Editing a minibinder against a bacterial GIY-YIG domain protein

The target is a bacterial GIY-YIG domain-containing protein, shown here as a sequence that may be only one domain of it: MFYLYILYSTKNGRYYVGSCENINKRLRQHNLGLVRSTKFYLPWKIVYTEEYKTLSEARKREYQVKSWKKRVAIEKLINGLNLKKSRIHDSD

The starting binder is a helical minibinder of 86 residues: SRHVEEGYVAISRLQDSLVDLAELKAAGKDPEAFDQLVKTMNQKLDALHGRVVELRGEGKLTREQYIQFLDDIADIRDIVQSIVNQ

The two are predicted to dock like this:
């Protein structure tokens, strides 16, 4: 399975949207400072995920979510699934 | 396409290997494993670069996909080199 994921920076409250095969290893990559776009806002935590059969599908979703350009739209996505809890990683 | 999916998965797995490389460097206990992983990652990056060029020449990647693959490959190479130089 492949994933669309959203990270939240506890340093400055930014969101990061990505896609991957291994969520836990990708989160570690971010928190090791190995990702240029996220390395200055450590630490990150996972706040939302969606599952896909292919990485292409996950990347298409990533692109769609990034195109929203609005914090409120991302927060609606995250919070809209809060009532179901099926897609929120409970990392804390 | 299946060719695009293969490229995306190859990039994703190389990105995962950056974690392994950084951890080997930080531990400092197995320089031979570190050197072998650098060599393996560089060989895979070279092979992937050649494959991406081939697929573009065969019309199997869009211009945007081609550029994105090259950017991802270059980014991974830069991070490998940064870890080597630590």
């Amino acid at each position: 399975m492949f994933y669309l994921y959203i990270l939240y920076s506890t340093k400055n409250g930014r969101y990061y949207v990505g896609s991957c095969e291994n969520i836990n290893k990708r989160l570690r990559q971010h928190n090791l400072g190995l990702v240029r776009s996220t390395k200055f806002y450590l630490p990150w935590k996972i706040v939302y995920t969606e599952e896909y059969k292919t990485l292409s599908e996950a990347r298409k979703r990533e692109y769609q979510v990034k195109s929203w350009k609005k914090r409120v739209a991302i927060e609606k996505l995250i919070n809209g699934l809060n009532l179901k809890k099926s897609r929120i990683h409970d990392s804390d | 396409s299946r060719h695009v999916e293969e490229g995306y998965v190859a990039i994703s797995r190389l990105q995962d290997s950056l974690v392994d490389l950084a951890e080997l460097k930080a531990a400092g206990k197995d320089p031979e494993a570190f050197d072998q992983l650098v060599k393996t990652m560089n060989q895979k990056l070279d092979a992937l670069h050649g494959r991406v060029v081939e697929l573009r020449g065969e019309g199997k990647l869009t211009r945007e996909q081609y550029i994105q693959f090259l950017d991802d490959i270059a980014d991974i190479r830069d991070i490998v080199q940064s870890i080597v130089n630590q």

The site includes a helical stretch of the target carrying Lys25, Arg26, Arg28, Gln29 and Leu32, and another carrying Leu55, Ser56, Arg59 and Tyr63. Strands contribute Phe2, Ser19 and Cys20, and loops add Glu21, Asn22, Leu34, Arg36 and Thr54. The binder meets this surface with its first and third helices. All structures and binding outcomes here are computed predictions, not laboratory measurements. Each trial makes one edit to the running best, which at first is the starting binder.

The first trial changes binder glutamate 23 to tyrosine, and under this edit predicted affinity goes down. Glu23, in the first helix, lies against target Arg28 and forms a salt bridge with it, a pairing of opposite charges. Tyrosine still leans on Arg28 and also reaches target Leu32, but it is neutral. The added contact apparently cannot pay for the lost bridge, and Glu23 stays.

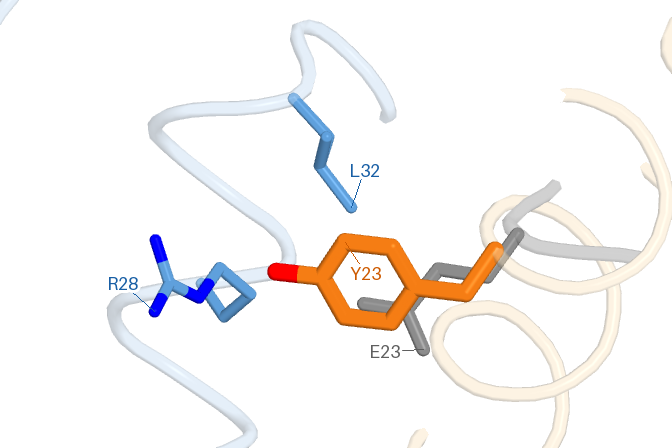
Glutamate 23 to tyrosine beside target Arg28 and Leu32, with the old side chain gray, the new one orange and target residues blue. Only one of the repeated predictions is pictured each time, with dashes for its possible hydrogen bonds; a bond that most other predictions lack is treated as absent in the text.

With alanine 27 to serine, the binder is expected to bind about as tightly. Neither side chain at this first-helix position keeps hold of the target, so the new hydroxyl has no partner there. Binder Gln15 stops resting against target Arg26, at no evident cost. The running best is unchanged.

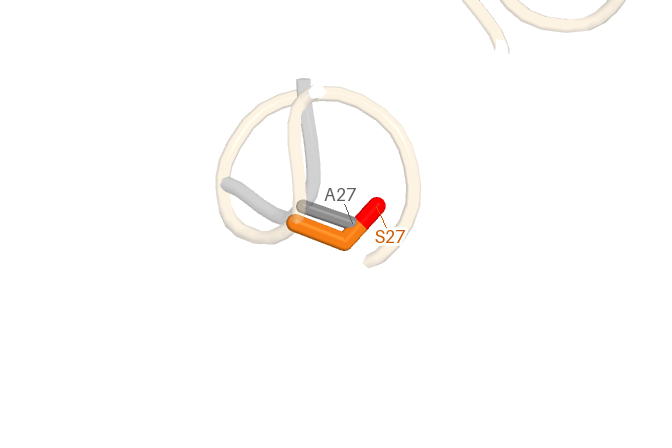
Alanine 27 to serine, with no target residue near enough to draw.

Changing aspartate 72 to histidine does essentially nothing to predicted binding. Neither residue makes a lasting target contact from this spot in the third helix. Elsewhere, binder Tyr8 gains a hydrogen bond to target Arg59 and loses touch with Ser56, shifts that may offset each other. Asp72 is retained.

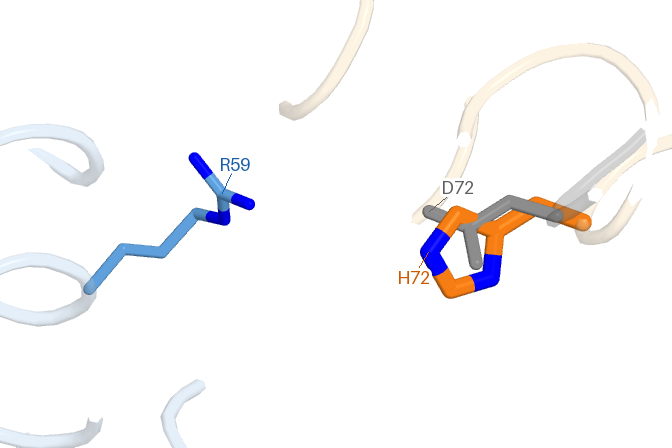
Aspartate 72 to histidine, with target Arg59.

The tyrosine 8 to glutamate variant looks, in the prediction, like a worse binder than the running best. From the first helix, Tyr8 spreads across target Leu55, Ser56 and Arg59. Glutamate makes a salt bridge with Arg59 but gives up the other neighbours, while binder Glu5 loses contact with target Thr54 and Gln15 no longer rests on Arg26. A broad aromatic ring probably covers this patch better than a slim charged chain, and the tyrosine remains.

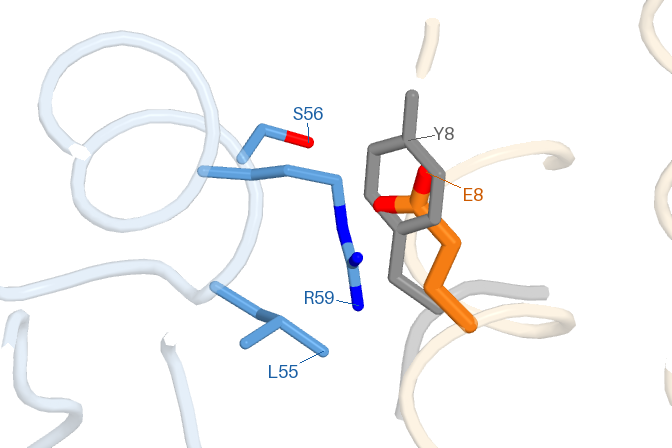
Tyrosine 8 to glutamate, with target Leu55, Ser56 and Arg59.

The valine 52 to isoleucine variant should bind the target about as well as the running best. Position 52 is in the binder's second helix, away from the interface, and neither residue engages the target. This modest enlargement is not carried forward.

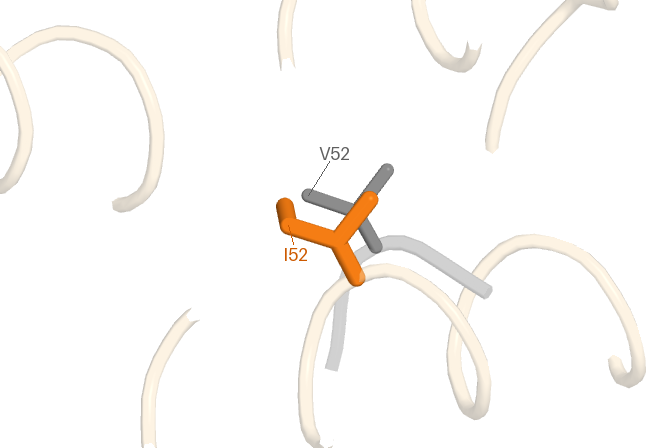
Valine 52 to isoleucine, with no target residue within drawing range.

The next trial examines aspartate 16 to asparagine, and predicted binding is diminished by it. Asp16, in the first helix, lies along target Lys25 and forms a salt bridge with Arg26, although it is also near the negative Glu21. Asparagine has nearly the same shape without the charge. It keeps the Lys25 contact and escapes the repulsion, but the bridge disappears, and binder Gln15 lets go of Arg26 too. A new bridge from binder Asp72 to target Arg59 does not rescue the variant. Holding Arg26 seems to matter more than avoiding Glu21, and Asp16 stays.

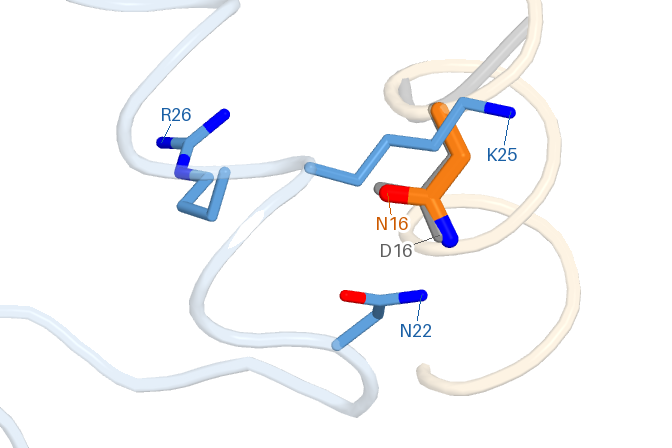
Aspartate 16 to asparagine, with target Asn22, Lys25 and Arg26.

Under glutamine 68 to glutamate, computed affinity for the target goes up. Gln68, in the third helix, only grazes target Arg59. Glutamate is similar in size but negative, and it forms a salt bridge with Arg59 and a hydrogen bond with target Tyr63. Binder Asp72, one helical turn along, now pairs with Arg59 as well. The gain plausibly comes from surrounding a positive side chain with complementary charge. This variant becomes the running best.

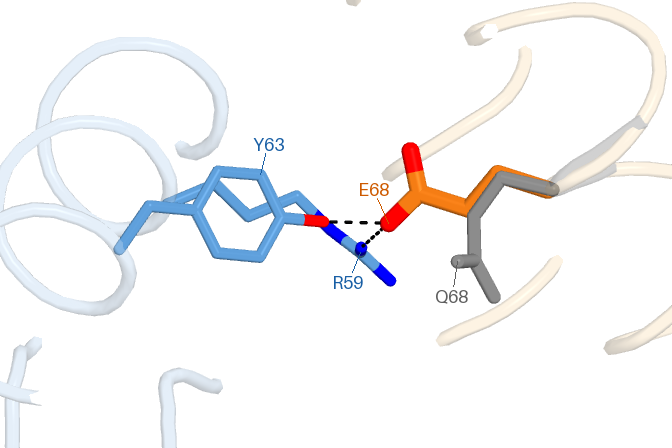
Glutamine 68 to glutamate, with target Arg59 and Tyr63.

With alanine 22 to proline, the binder is expected to bind far less tightly. Both residues merely brush target Leu32 and Leu34, so the direct contacts explain little. Proline, however, lacks the backbone amide hydrogen that a helix uses for its internal bonding, and it may distort the first helix. The loss of the nearby salt bridge between binder Asp20 and target Lys25 fits that reading. Ala22 is kept.

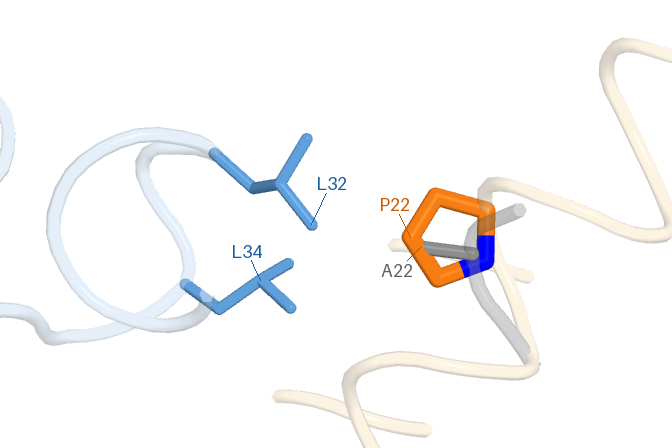
Alanine 22 to proline, with target Leu32 and Leu34.

Changing glutamate 64 to glycine makes essentially no difference to modelled binding. Position 64 belongs to the third helix, but it has no regular partner on the target before or after the edit. Glycine generally makes helices less stable, though no penalty is apparent here. The running best keeps Glu64.

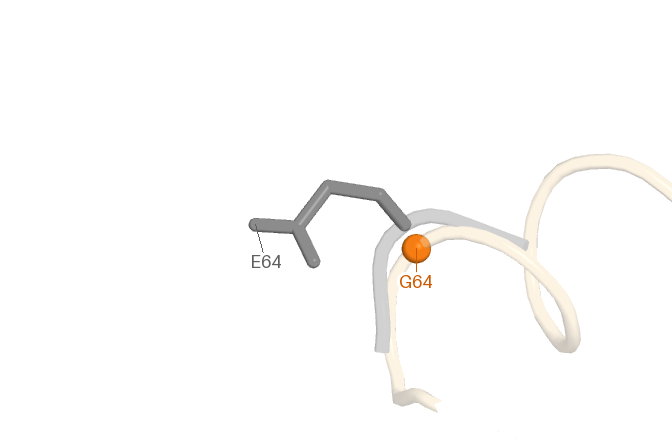
Glutamate 64 to glycine, with no target residue close enough to appear.

The isoleucine 79 to valine variant is predicted to be a better binder than the running best. Both side chains sit in the third helix and rest against target Leu34, a natural partner for a hydrophobic residue. Valine is one carbon smaller and may fit more comfortably, but the unchanged contacts do not explain the gain. Val79 joins Glu68 in the running best.

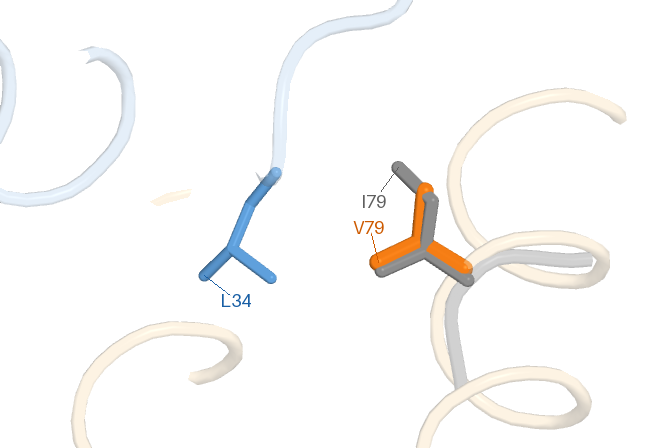
Isoleucine 79 to valine, with target Leu34.

The glutamate 5 to alanine variant should bind the target far less tightly than the running best. Near the start of the first helix, Glu5 lies against target Thr54 and Leu55 and hydrogen bonds to the backbone of Leu55 and Ser56, as well as to the Ser56 side chain. Such bonds are typical of a carboxylate capping the start of a helix. Alanine cannot make them and only skims Ser56. Binder Ser12 and Gln15 gain hydrogen bonds to target Arg26, but Ala22 leaves target Leu34 and Asp72 loses its bridge to Arg59. Glu5 appears to be an anchor, and it stays.

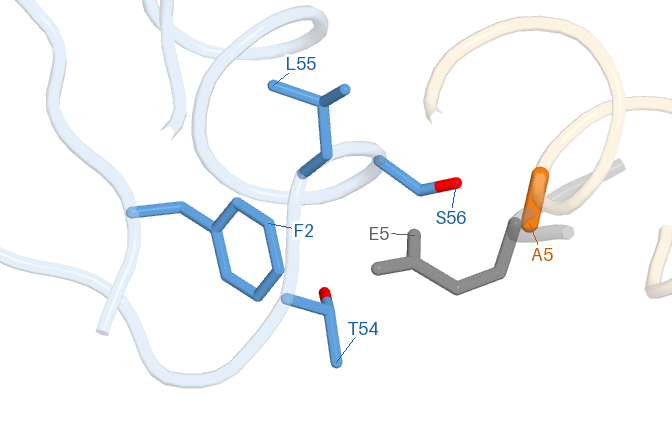
Glutamate 5 to alanine, with target Phe2, Thr54, Leu55 and Ser56.

Here the edit is glutamate 5 to methionine, and predicted binding is greatly diminished by it. Methionine has the length to rest against target Ser56, but it makes none of glutamate's hydrogen bonds. Binder Tyr8 loses contact with Ser56, and Val9 with target Phe2. Ser12 and Gln15 again bond to Arg26, and again this is not enough. Bulk evidently cannot replace the carboxylate, so the edit is dropped.

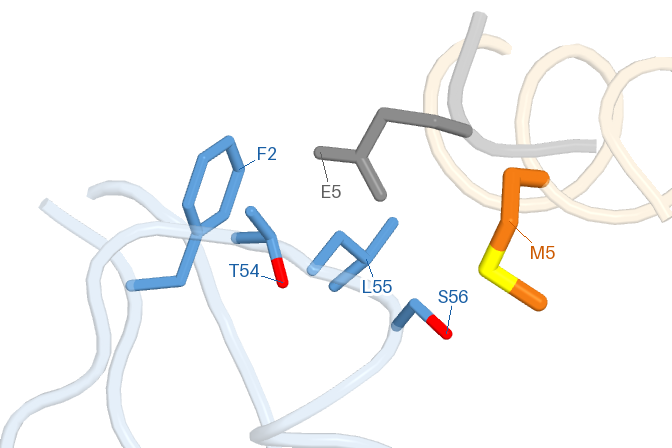
Glutamate 5 to methionine, with target Phe2, Thr54, Leu55 and Ser56.

Under glutamate 5 to aspartate, predicted affinity goes down, though less steeply than with alanine or methionine. Aspartate keeps the carboxylate and the hydrogen bonds to the backbone and side chain of target Ser56. Being one carbon shorter, it misses the Leu55 backbone and no longer lies against Thr54 and Leu55. Together, these variants suggest that the position needs both the acidic group and the reach of glutamate, which is retained.

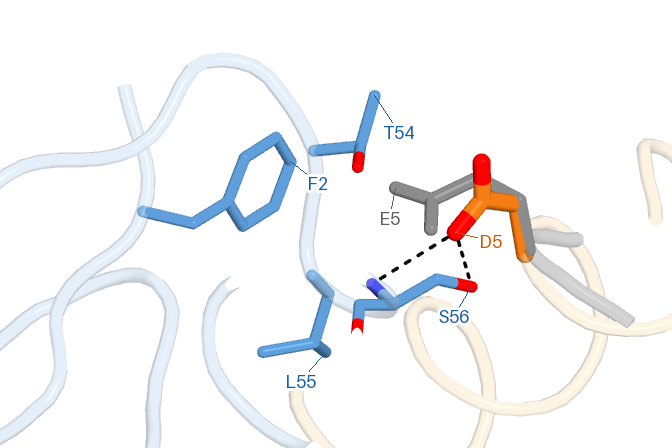
Glutamate 5 to aspartate, with target Phe2, Thr54, Leu55 and Ser56.

With tyrosine 8 to glutamate, now made alongside Glu68 and Val79, the binder is expected to bind less tightly. This time glutamate touches target Leu55 and Arg59, hydrogen bonds to Ser56 and forms a salt bridge with Arg59. Binder Gln15 gains a hydrogen bond to target Arg26, while Asp72 loses its bridge to Arg59, perhaps through competition between acids. Since glutamate fares worse in both backgrounds, the missing ring is the likelier common cause. Tyr8 stays.

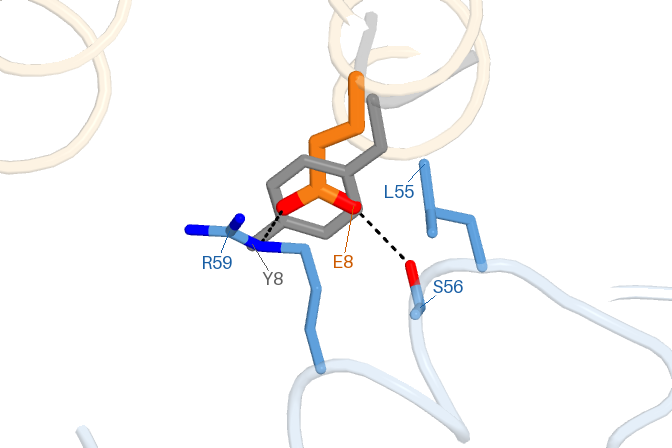
Tyrosine 8 to glutamate, with target Leu55, Ser56 and Arg59.

What leucine 18 to phenylalanine does to predicted binding is reduce it. From the first helix, either residue makes only glancing contact with target Gln29 and Leu34. The backbone of binder Gln15 gains a hydrogen bond to Gln29, but Val19 comes away from target Lys25 and Val79 from Leu34. The larger ring may nudge its neighbours out of place without adding useful contact of its own. Leu18 remains.

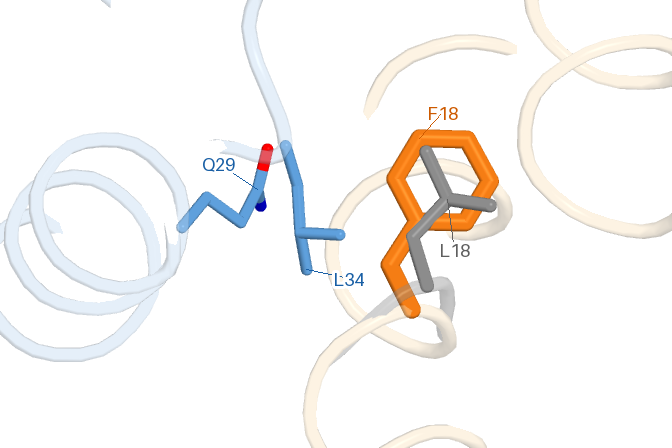
Leucine 18 to phenylalanine, with target Gln29 and Leu34.

The serine 12 to aspartate variant looks, as modelled, like a better binder than the running best. Ser12, in the first helix, hydrogen bonded to target Arg26 in the starting binder, but in the running best it only brushes Cys20, Glu21 and Leu55. Aspartate settles against Cys20 and Leu55, hydrogen bonds to the backbone of Glu21 and forms a salt bridge with Arg26, which also bonds to the binder's backbone here. Binder Gln15 adds a hydrogen bond to Arg26. Asp12 sits near the like charge of Glu21, but Asp16 no longer does. The firmer hold on Arg26 probably outweighs the repulsion, and this variant becomes the running best.

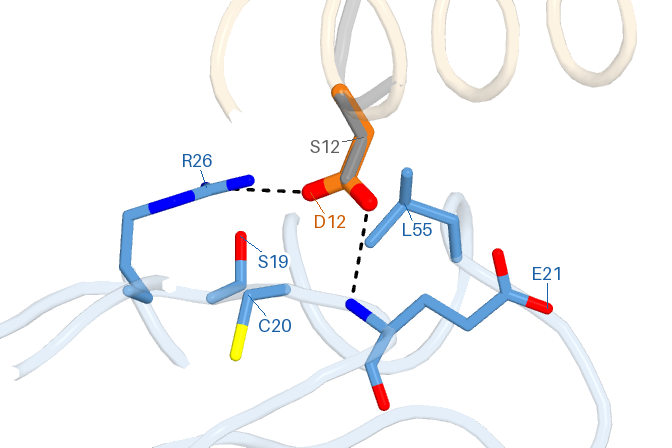
Serine 12 to aspartate, with target Ser19, Cys20, Glu21, Arg26 and Leu55.

The glutamate 23 to arginine variant should bind the target less tightly than the running best. The salt bridge to target Arg28 gives way to positive charges side by side. Tyrosine also lost this bridge and fared worse, so negative charge is probably what the position needs. Glu23 is kept.

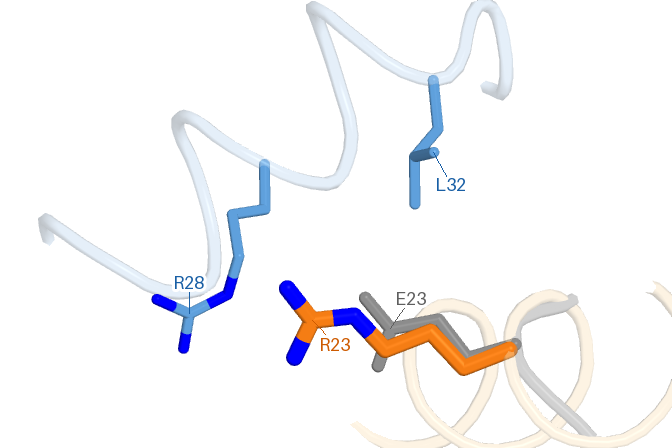
Glutamate 23 to arginine, with target Arg28 and Leu32.

The overall best design carries glutamine 68 to glutamate, isoleucine 79 to valine and serine 12 to aspartate. It is predicted to bind far better than the starting binder, and its interface is modelled with confidence.

Its sequence is: SRHVEEGYVAIDRLQDSLVDLAELKAAGKDPEAFDQLVKTMNQKLDALHGRVVELRGEGKLTREQYIEFLDDIADIRDVVQSIVNQ

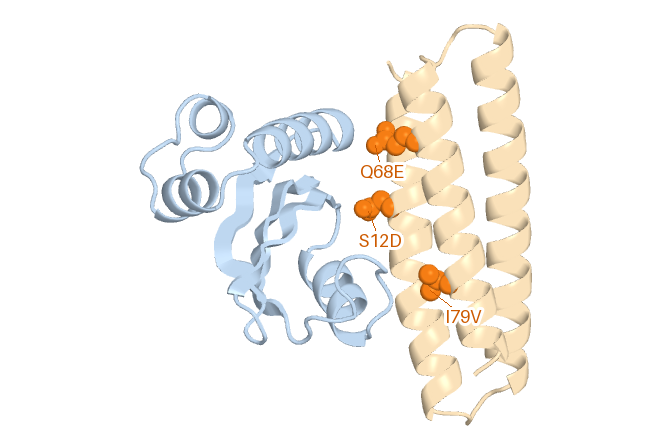
The final complex, with the target pale blue, the binder pale orange and the side chains that differ from the start as orange spheres.

For this target, the predictions favor acidic side chains placed against its positive ones. Binder Asp12 and Asp16 hold target Arg26, Glu23 pairs with Arg28, and Glu68 meets Arg59 and Tyr63 with Asp72 alongside. Further salt bridges, not tested by direct edits, join binder Asp20 to target Lys25, Asp75 and Asp78 to Arg36, and Arg13 to Glu21. At binder position 5, the predictions favor glutamate, long enough to bond with the backbone of both target Leu55 and Ser56.

Among these charges, they favor close hydrophobic contact: tyrosine at binder position 8 over target Leu55, Ser56 and Arg59, and valine at 79 against Leu34, which binder Ala22 and Ile83 also touch. Binder Val9 covers target Phe2 and Leu55, and Val19 lies along Lys25, Arg28 and Gln29. The predictions argue against removing the negative charge at binder positions 5, 16 or 23, shortening Glu5, trading Tyr8 for an acid, enlarging Leu18 to phenylalanine or putting proline at 22. The edits tried at positions 27, 52 and 64, which do not engage the target, offer no predicted gain.